User: The target is the transposase IS204/IS1001/IS1096/IS1165 zinc-finger domain-containing protein from Candidatus Competibacteraceae.

Target sequence: MTENEVFEMILGIKEIQVDRVDWQDQSLHIHCSSIFEETLCPHCLKKRQVVNQTYERSFRDLPIAGKEVYVHLNQRQFYCPDCDRYFNESFSFVDPKRTMTRRYERYVYECCKASTIQKISAQEVNAH

Starting minibinder sequence: NLEAFLFIGFFAVHQASGGYYSKNKEAVMKEVAEALKLNKKDYEEMKKIVKDKKKRKKAIEKAKKLFKKLGLDELVPEIEKLA

Predicted complex (target, then binder):
């Protein structure tokens, strides 16, 4: 079992593999790549594999060992000849155009909700 | 080492749930079984390790040894929290 395999288990993202883990003082950078060559066109639902261009993407994920976690991978733009359109691949772990993973967004939301509940509870205690 | 592997899988999914939300060990273990495609036998072994304090501590010591061997010393305090 390797470091990359440990982080693949922690990430739990089926469509990617971990290529390198970079440990910095306050952050952890997990460099990933897609394992599938093909994706489905969102318009015609046919498999496409012609890559037009790629975009470097970085996604904030849940903290590990007190460090800020960033998941790095290239997002591919594909061409669909039947639709004559370009489309970006989607990922299971992040909503379109977001820079935070869905689980990190949920974590932040729950932290904000818990903080509000603490403030309300403190106010109720003081009112007695 | 099966015990270490199963417990590292549990640790990884527990980390993936953000610790903050995960109070349900059963939900975590079901997710591990699905992600690692565990058969019935290995799933029941993981349940025994997670639920029995003595087995859990044993699996944690084996996992710590592996993390140190891999240069993952910064994960050791995190997995110890699950003792």
């Amino acid at each position: 079992m390797t470091e990359n395999e440990v982080f693949e288990m922690i990430l739990g993202i089926k469509e990617i593999q971990v290529d390198r883990v970079d440990w910095q003082d306050q952050s952890l950078h997990i460099h990933c790549s897609s394992i599938f060559e093909e994706t489905l066109c969102p318009h015609c639902l046919k498999k496409r594999q012609v890559v037009n261009q790629t975009y470097e993407r970085s996604f904030r994920d849940l903290p590990i060992a007190g460090k800020e976690v960033y998941v790095h991978l290239n997002q591919r733009q594909f061409y669909c000849p039947d639709c004559d359109r370009y489309f970006n691949e989607s990922f299971s772990f992040v909503d379109p155009k977001r820079t935070m993973t869905r689980r990190y967004e949920r974590y932040v939301y729950e932290c904000c909700k818990a903080s509000t509940i603490q403030k309300i509870s403190a106010q109720e205690v003081n009112a007695h | 080492n099966l015990e270490a592997f199963l417990f590292i899988g549990f640790f990884a999914v527990h980390q993936a749930s953000g610790g903050y939300y995960s109070k349900n060990k059963e939900a975590v273990m079901k997710e591990v079984a699905e992600a690692l495609k565990l058969n019935k036998k290995d799933y029941e072994e993981m349940k025994k390790i997670v639920k029995d304090k003595k087995k859990r501590k044993k699996a944690i010591e084996k996992a710590k040894k592996l993390f140190k061997k891999l240069g993952l010393d910064e994960l050791v305090p995190e997995i110890e929290k699950l003792a």

All structures and binding outcomes here are computed predictions, not laboratory measurements.

The first trial is I8R. In binder helix 1, I8 rests against the target's M1 and M9. What does arginine do there?

Advisor: The replacement is predicted to be highly damaging, and the variant has no reliable placement on the target. Methionines offer a flexible, nonpolar surface that suits isoleucine, and a long, charged side chain probably fits it poorly.

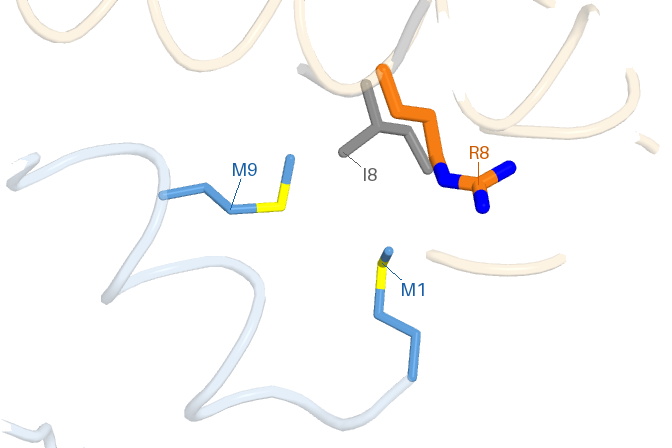
I8R is laid onto the parent's pose near target M1 and M9, with the old side chain gray, the new one orange and target residues blue. The close-ups each come from a single predicted structure, whose polar contacts are dashed; only those that persist from model to model count as bonds in the text.

User: A turn along the helix, the binder's A12 touches target M9 and I10. How does A12W fare?

Advisor: It is predicted to bind worse, with no dependable pose. Tryptophan is hydrophobic like those target residues, but a space that accommodates alanine's methyl group may have no room for an indole ring.

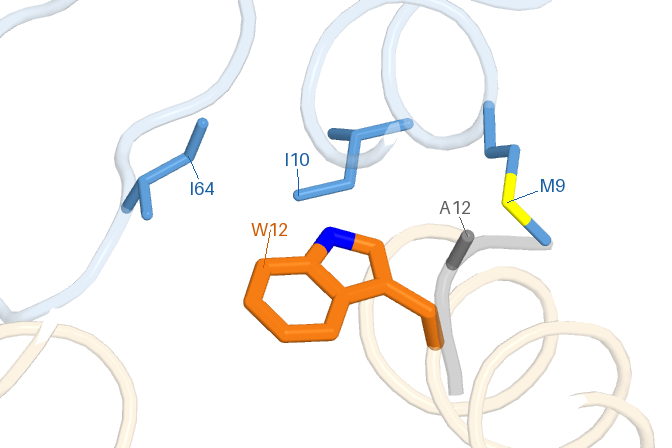
A12W is superimposed on the parent's pose, with target M9, I10 and I64.

User: Q15, also in binder helix 1, only grazes target I10, L62 and P63. What about Q15D?

Advisor: The calculation strongly disfavors it and leaves the binding position uncertain. Aspartate would probably lose water in these nonpolar surroundings without finding a partner for its charge. It is also a weak helix former.

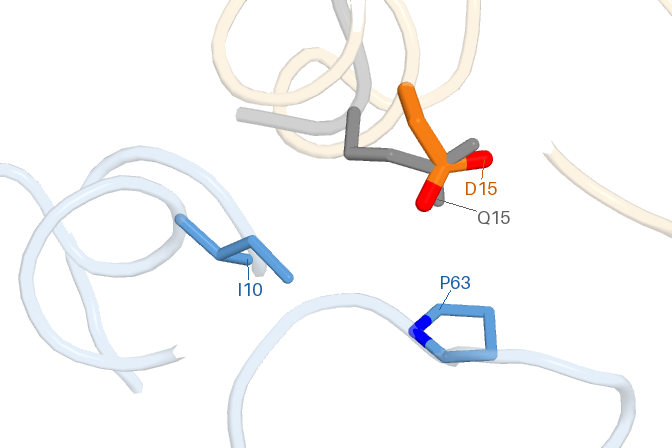
Q15D is overlaid on the parent's pose beside target I10 and P63.

User: In binder helix 4, L70 lies against M1 and T2 at the start of the target chain. What happens with L70E?

Advisor: Predicted affinity is much lower, and no trustworthy complex emerges. Glutamate likely gives up leucine's hydrophobic packing, and it may also be repelled by the target's nearby E3.

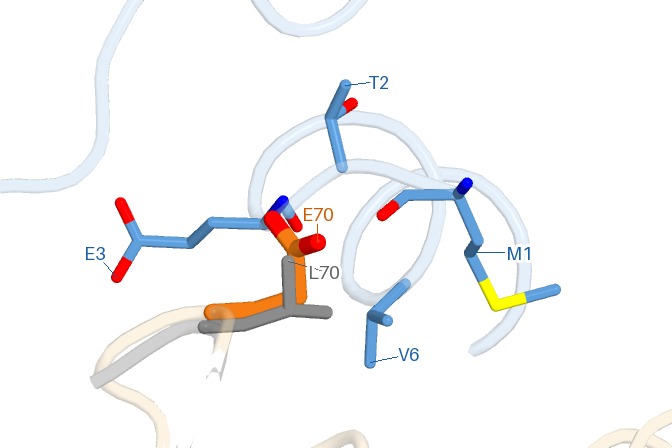
L70E is placed on the parent's pose with target M1, T2, E3 and V6.

User: And the opposite charge, L70K, in place of that leucine against target M1 and T2?

Advisor: Lysine is predicted to bind far worse than the parent sequence, again without a settled pose. Since both charges are disfavored, repulsion from target E3 cannot be the whole explanation. Losing a nonpolar side chain is the likelier shared cause.

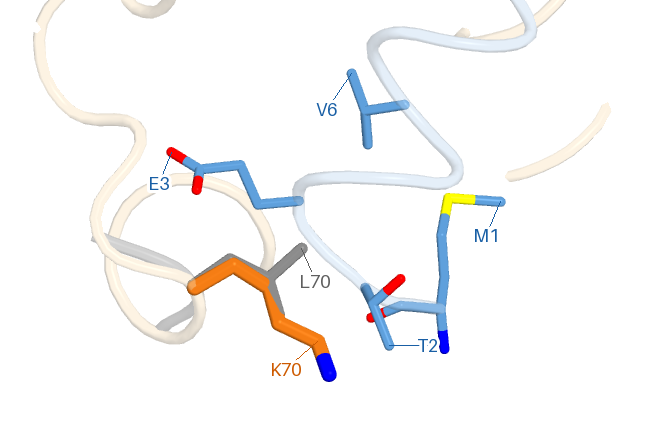
L70K is laid onto the parent's pose near target M1, T2, E3 and V6.

User: L70I changes the same leucine, still touching target M1 and T2. How does it compare?

Advisor: This replacement is predicted to be advantageous, and the variant becomes the parent sequence. I70 keeps both contacts, while the binder's L72 loses its contact with target W23. Isoleucine preserves the nonpolar character and its branching may fit better, though the contacts do not explain the gain.

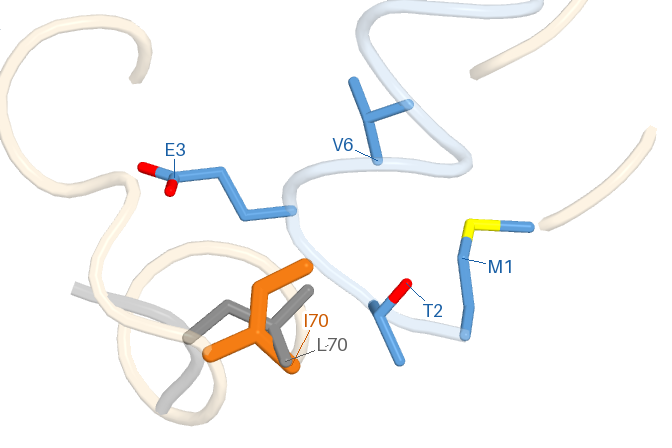
L70I is shown with target M1, T2, E3 and V6.

User: Now the binder's I70 sits against target M1 and T2. What does I70H do?

Advisor: It is heavily disfavored by the calculation, which cannot place the variant with confidence. Histidine can be neutral but remains polar. Together with glutamate and lysine, it suggests that this position needs a hydrocarbon side chain, so I70 stays.

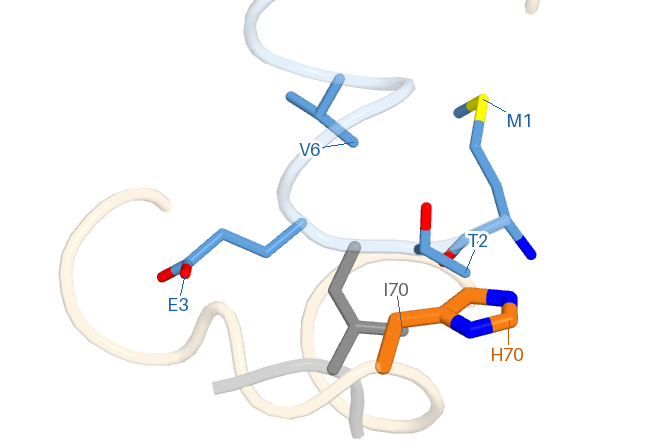
I70H appears beside target M1, T2, E3 and V6.

User: In binder helix 5, E78 contacts A65 in a target loop. What is predicted for E78I?

Advisor: Much lower affinity is predicted, and the pose is unreliable. Touching an alanine need not make a position hydrophobic. Glutamate can offer its methylene groups for packing while its charged tip stays hydrated, and isoleucine may lack both that reach and that polarity.

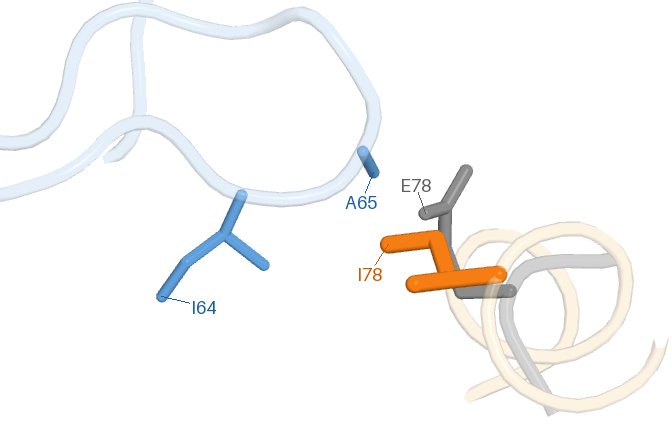
E78I is drawn with target I64 and A65.

User: What if the same glutamate, next to target A65, is replaced through E78S?

Advisor: The variant is predicted to bind worse than the parent sequence, though the drop is smaller than with isoleucine. S78 only brushes target A65. Serine is polar but probably too short, and both alternatives support helices less well than glutamate. E78 is retained.

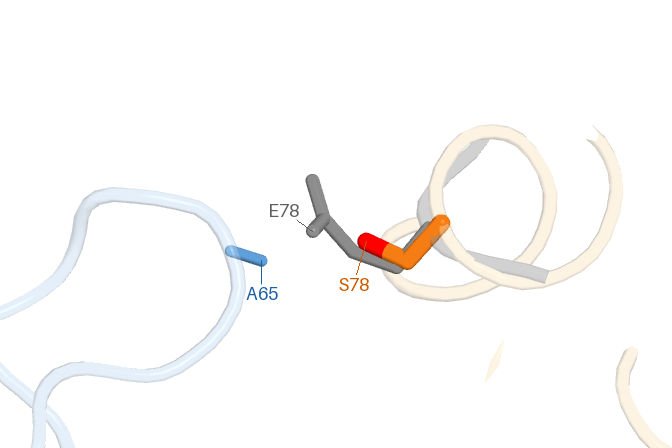
E78S is shown next to target A65.

User: In the current parent sequence, Q15 makes faint contact with target I10, L62, P63 and I64. How does Q15H turn out?

Advisor: Predicted affinity is higher, so Q15H is carried forward. H15 forms a hydrogen bond to the backbone of target P63 and leans on I64. Elsewhere, binder F5 gains contact with target M9, binder F11 with target I10, and binder L75 with target I64. Unlike aspartate, histidine offers a flat ring and a hydrogen bond donor, which may seat it better against this loop.

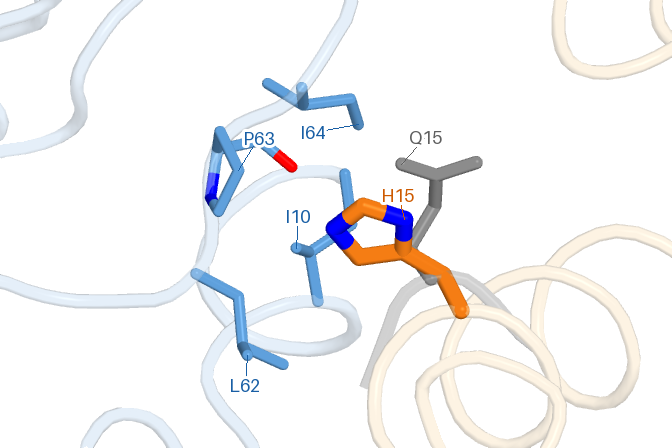
Q15H is shown among target I10, L62, P63 and I64.

User: Early in binder helix 1, F5 now covers target M1 and M9. What follows from F5E?

Advisor: The replacement is predicted to be severely damaging, with no convincing arrangement of the two proteins. As with I8R, the likely cost is putting a charge where a hydrophobic side chain met the methionines.

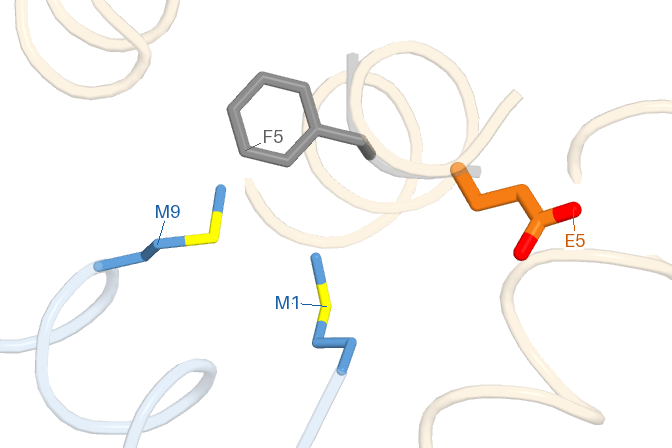
F5E is superimposed on the parent's pose beside target M1 and M9.

User: And F5I, for the same ring against target M1 and M9?

Advisor: It is predicted to be tolerated, with essentially no change, and the parent sequence keeps F5. I5 reaches target M1 but not M9. The binder's I8 trades target M9 for V6, its F11 loses target I10, and its E78 gains a hydrogen bond to the backbone of target A65. These shifts may balance out. Position 5 seems to need hydrophobicity more than an aromatic ring.

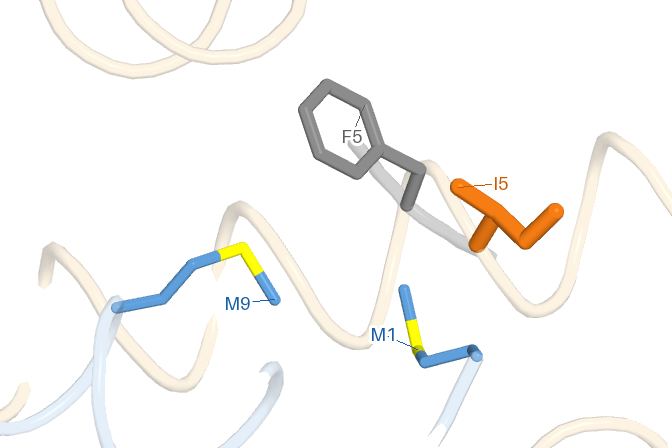
F5I is drawn with target M1 and M9.

User: The binder's L72, in the loop between helices 4 and 5, currently touches target E3, V6 and W23. What about L72F?

Advisor: Binding is predicted to be far worse, and no clear pose is found. Both side chains are hydrophobic, so shape is the probable issue. A wider, rigid ring may not fit between the target's first helix and its W23.

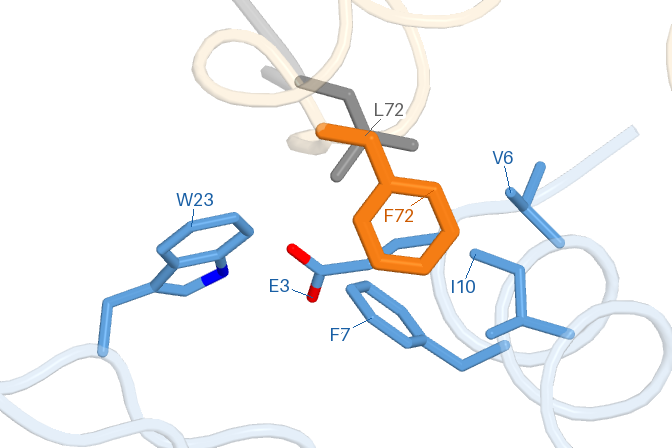
L72F is overlaid on the parent's pose with target E3, V6, F7, I10 and W23.

User: Returning to the binder's A12, against target M9 and I10, what does A12V do?

Advisor: The calculation disfavors it by a large margin. V12 still touches both residues, but binder F11 loses target I10 and binder L36 loses target M9. Valine may wedge the surfaces apart, and it suits a helix less than alanine. Both replacements suggest keeping this position small, although size does not explain why valine's predicted penalty exceeds tryptophan's.

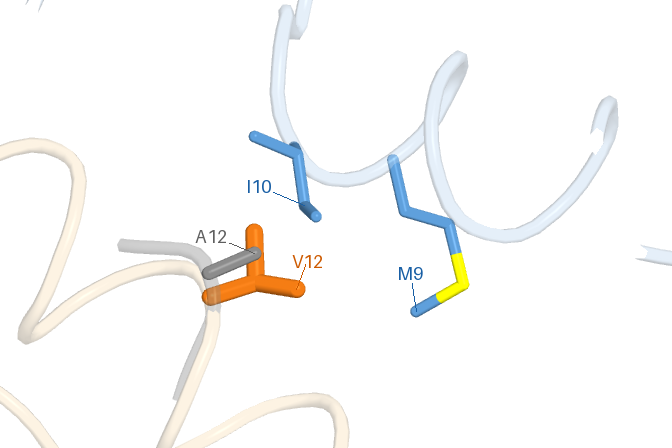
A12V is shown against target M9 and I10.

User: Y20, in a binder loop, only skims target R106 in the present parent sequence. How does Y20F fare?

Advisor: It is favored by the calculation and joins the parent sequence. F20 settles against Y107 and E110 on a target helix. Without a hydroxyl to keep hydrated, the ring can probably lie closer to that tyrosine and the nonpolar part of the glutamate.

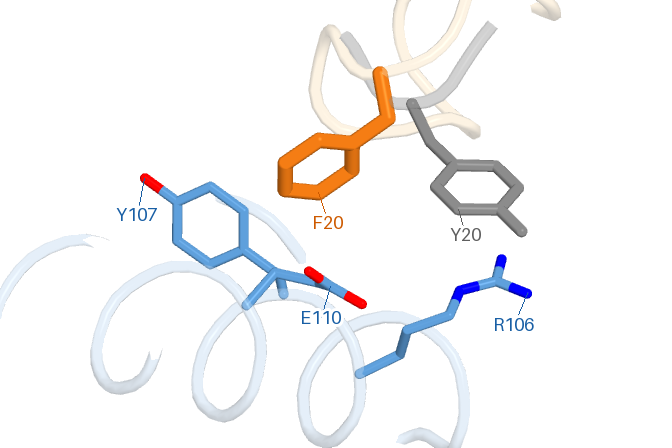
Y20F appears with target R106, Y107 and E110.

User: V76, in binder helix 5, has no lasting contact with the target. What is the outcome of V76I?

Advisor: Predicted affinity is lower, so V76 stays. I76 makes no consistent target contact either. Binder I8 gains target V6 and binder H15 gains target I10, but the binder's F11, L66 and I70 lose target I64, M1 and T2, respectively. The extra carbon may shift how the binder's helices fit together.

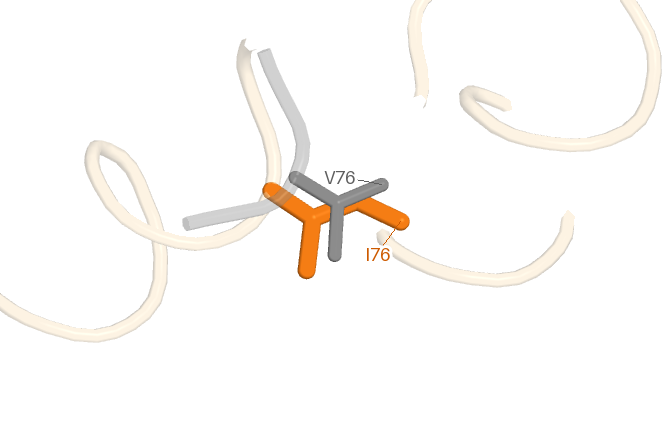
V76I is shown with no target residue close enough to draw.

User: The binder's H15 now rests on target I64. What happens with H15M?

Advisor: Methionine is predicted to bind worse and is not kept. M15 still meets target I64 and binder I8 picks up target M1, but binder F11 and L75 both lose target I64. Histidine's rigid ring may organize this patch better than a flexible chain. Its hydrogen bond to target P63 is not evident in the current parent, so that bond is a doubtful explanation.

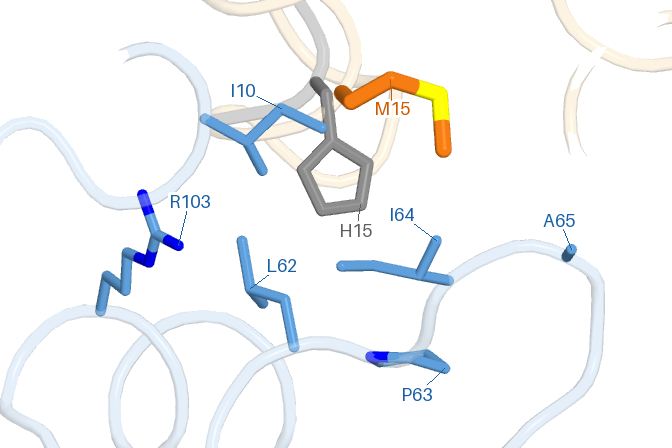
H15M is drawn with target I10, L62, P63, I64, A65 and R103.

User: F11, in binder helix 1, contacts target I10 and I64. What about F11M?

Advisor: The replacement is predicted to be very damaging, leaving the pose unresolved. Phenylalanine bridges the target's first helix and its loop. Methionine is also nonpolar, but probably lacks the broad, stiff surface needed to span them.

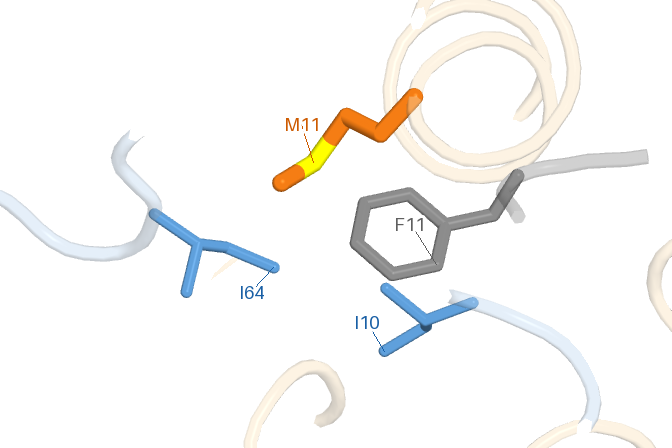
F11M is laid onto the parent's pose near target I10 and I64.

User: Its neighbor in the binder, F10, makes no persistent target contact. What does F10I do?

Advisor: It is predicted to bind better and is carried forward. The new isoleucine has no regular target contact either, and binder L36 loses target M9. The contacts do not account for the gain, which might come from packing within the binder.

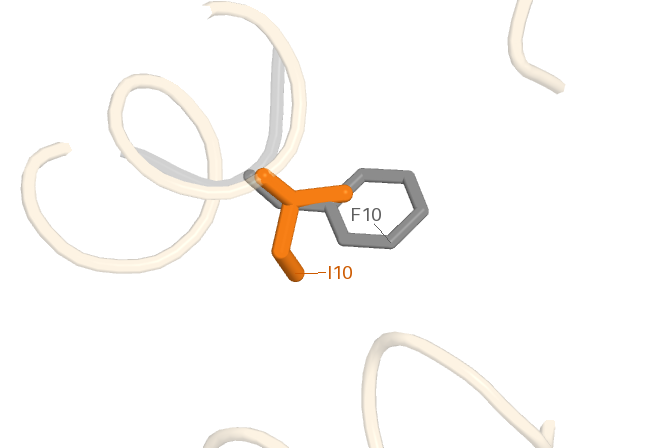
F10I is shown without target residues, as none is near enough to draw.

User: Which design is best overall?

Advisor: The one combining F10I, Q15H, Y20F and L70I. It is predicted to bind far better than the starting design, with a confidently modelled interface.

Final sequence: NLEAFLFIGIFAVHHASGGFYSKNKEAVMKEVAEALKLNKKDYEEMKKIVKDKKKRKKAIEKAKKLFKKIGLDELVPEIEKLA

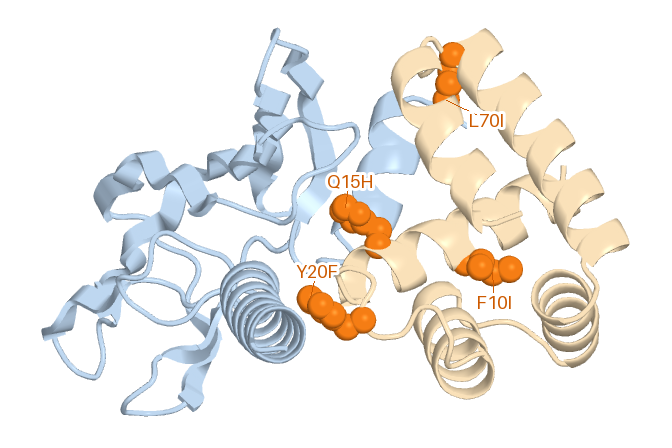
The final complex has the target in pale blue, the binder in pale orange and the side chains that differ from the start as orange spheres.

User: What does this target want from a binder?

Advisor: The predictions favor well-fitted nonpolar side chains over the target's M1, V6, M9, I10 and I64. On binder helix 1, that means phenylalanine or isoleucine at 5, isoleucine at 8, phenylalanine at 11 and a small alanine at 12. They also favor isoleucine at binder position 70, against target M1 and T2, and leucine at 72, against target E3 and V6.

Around that patch, the calculation prefers binder H15 by target L62 and I64, binder F20 on target Y107 and E110, and the long, polar binder E78 by target A65. Other modelled contacts go untested: the binder's L66, F67 and L75 meet target M1, V6 and W23, respectively. Binder Y21 forms a hydrogen bond with target R106, and binder E74 a salt bridge with target K67.

The predictions argue against the charges tried at binder positions 5, 8, 15 and 70, histidine at 70, added bulk at 12 and 72, and swapping the rings at 11 and 15 for methionine. Binder positions without direct contact also appear to matter, with isoleucine favored at 10 and valine at 76.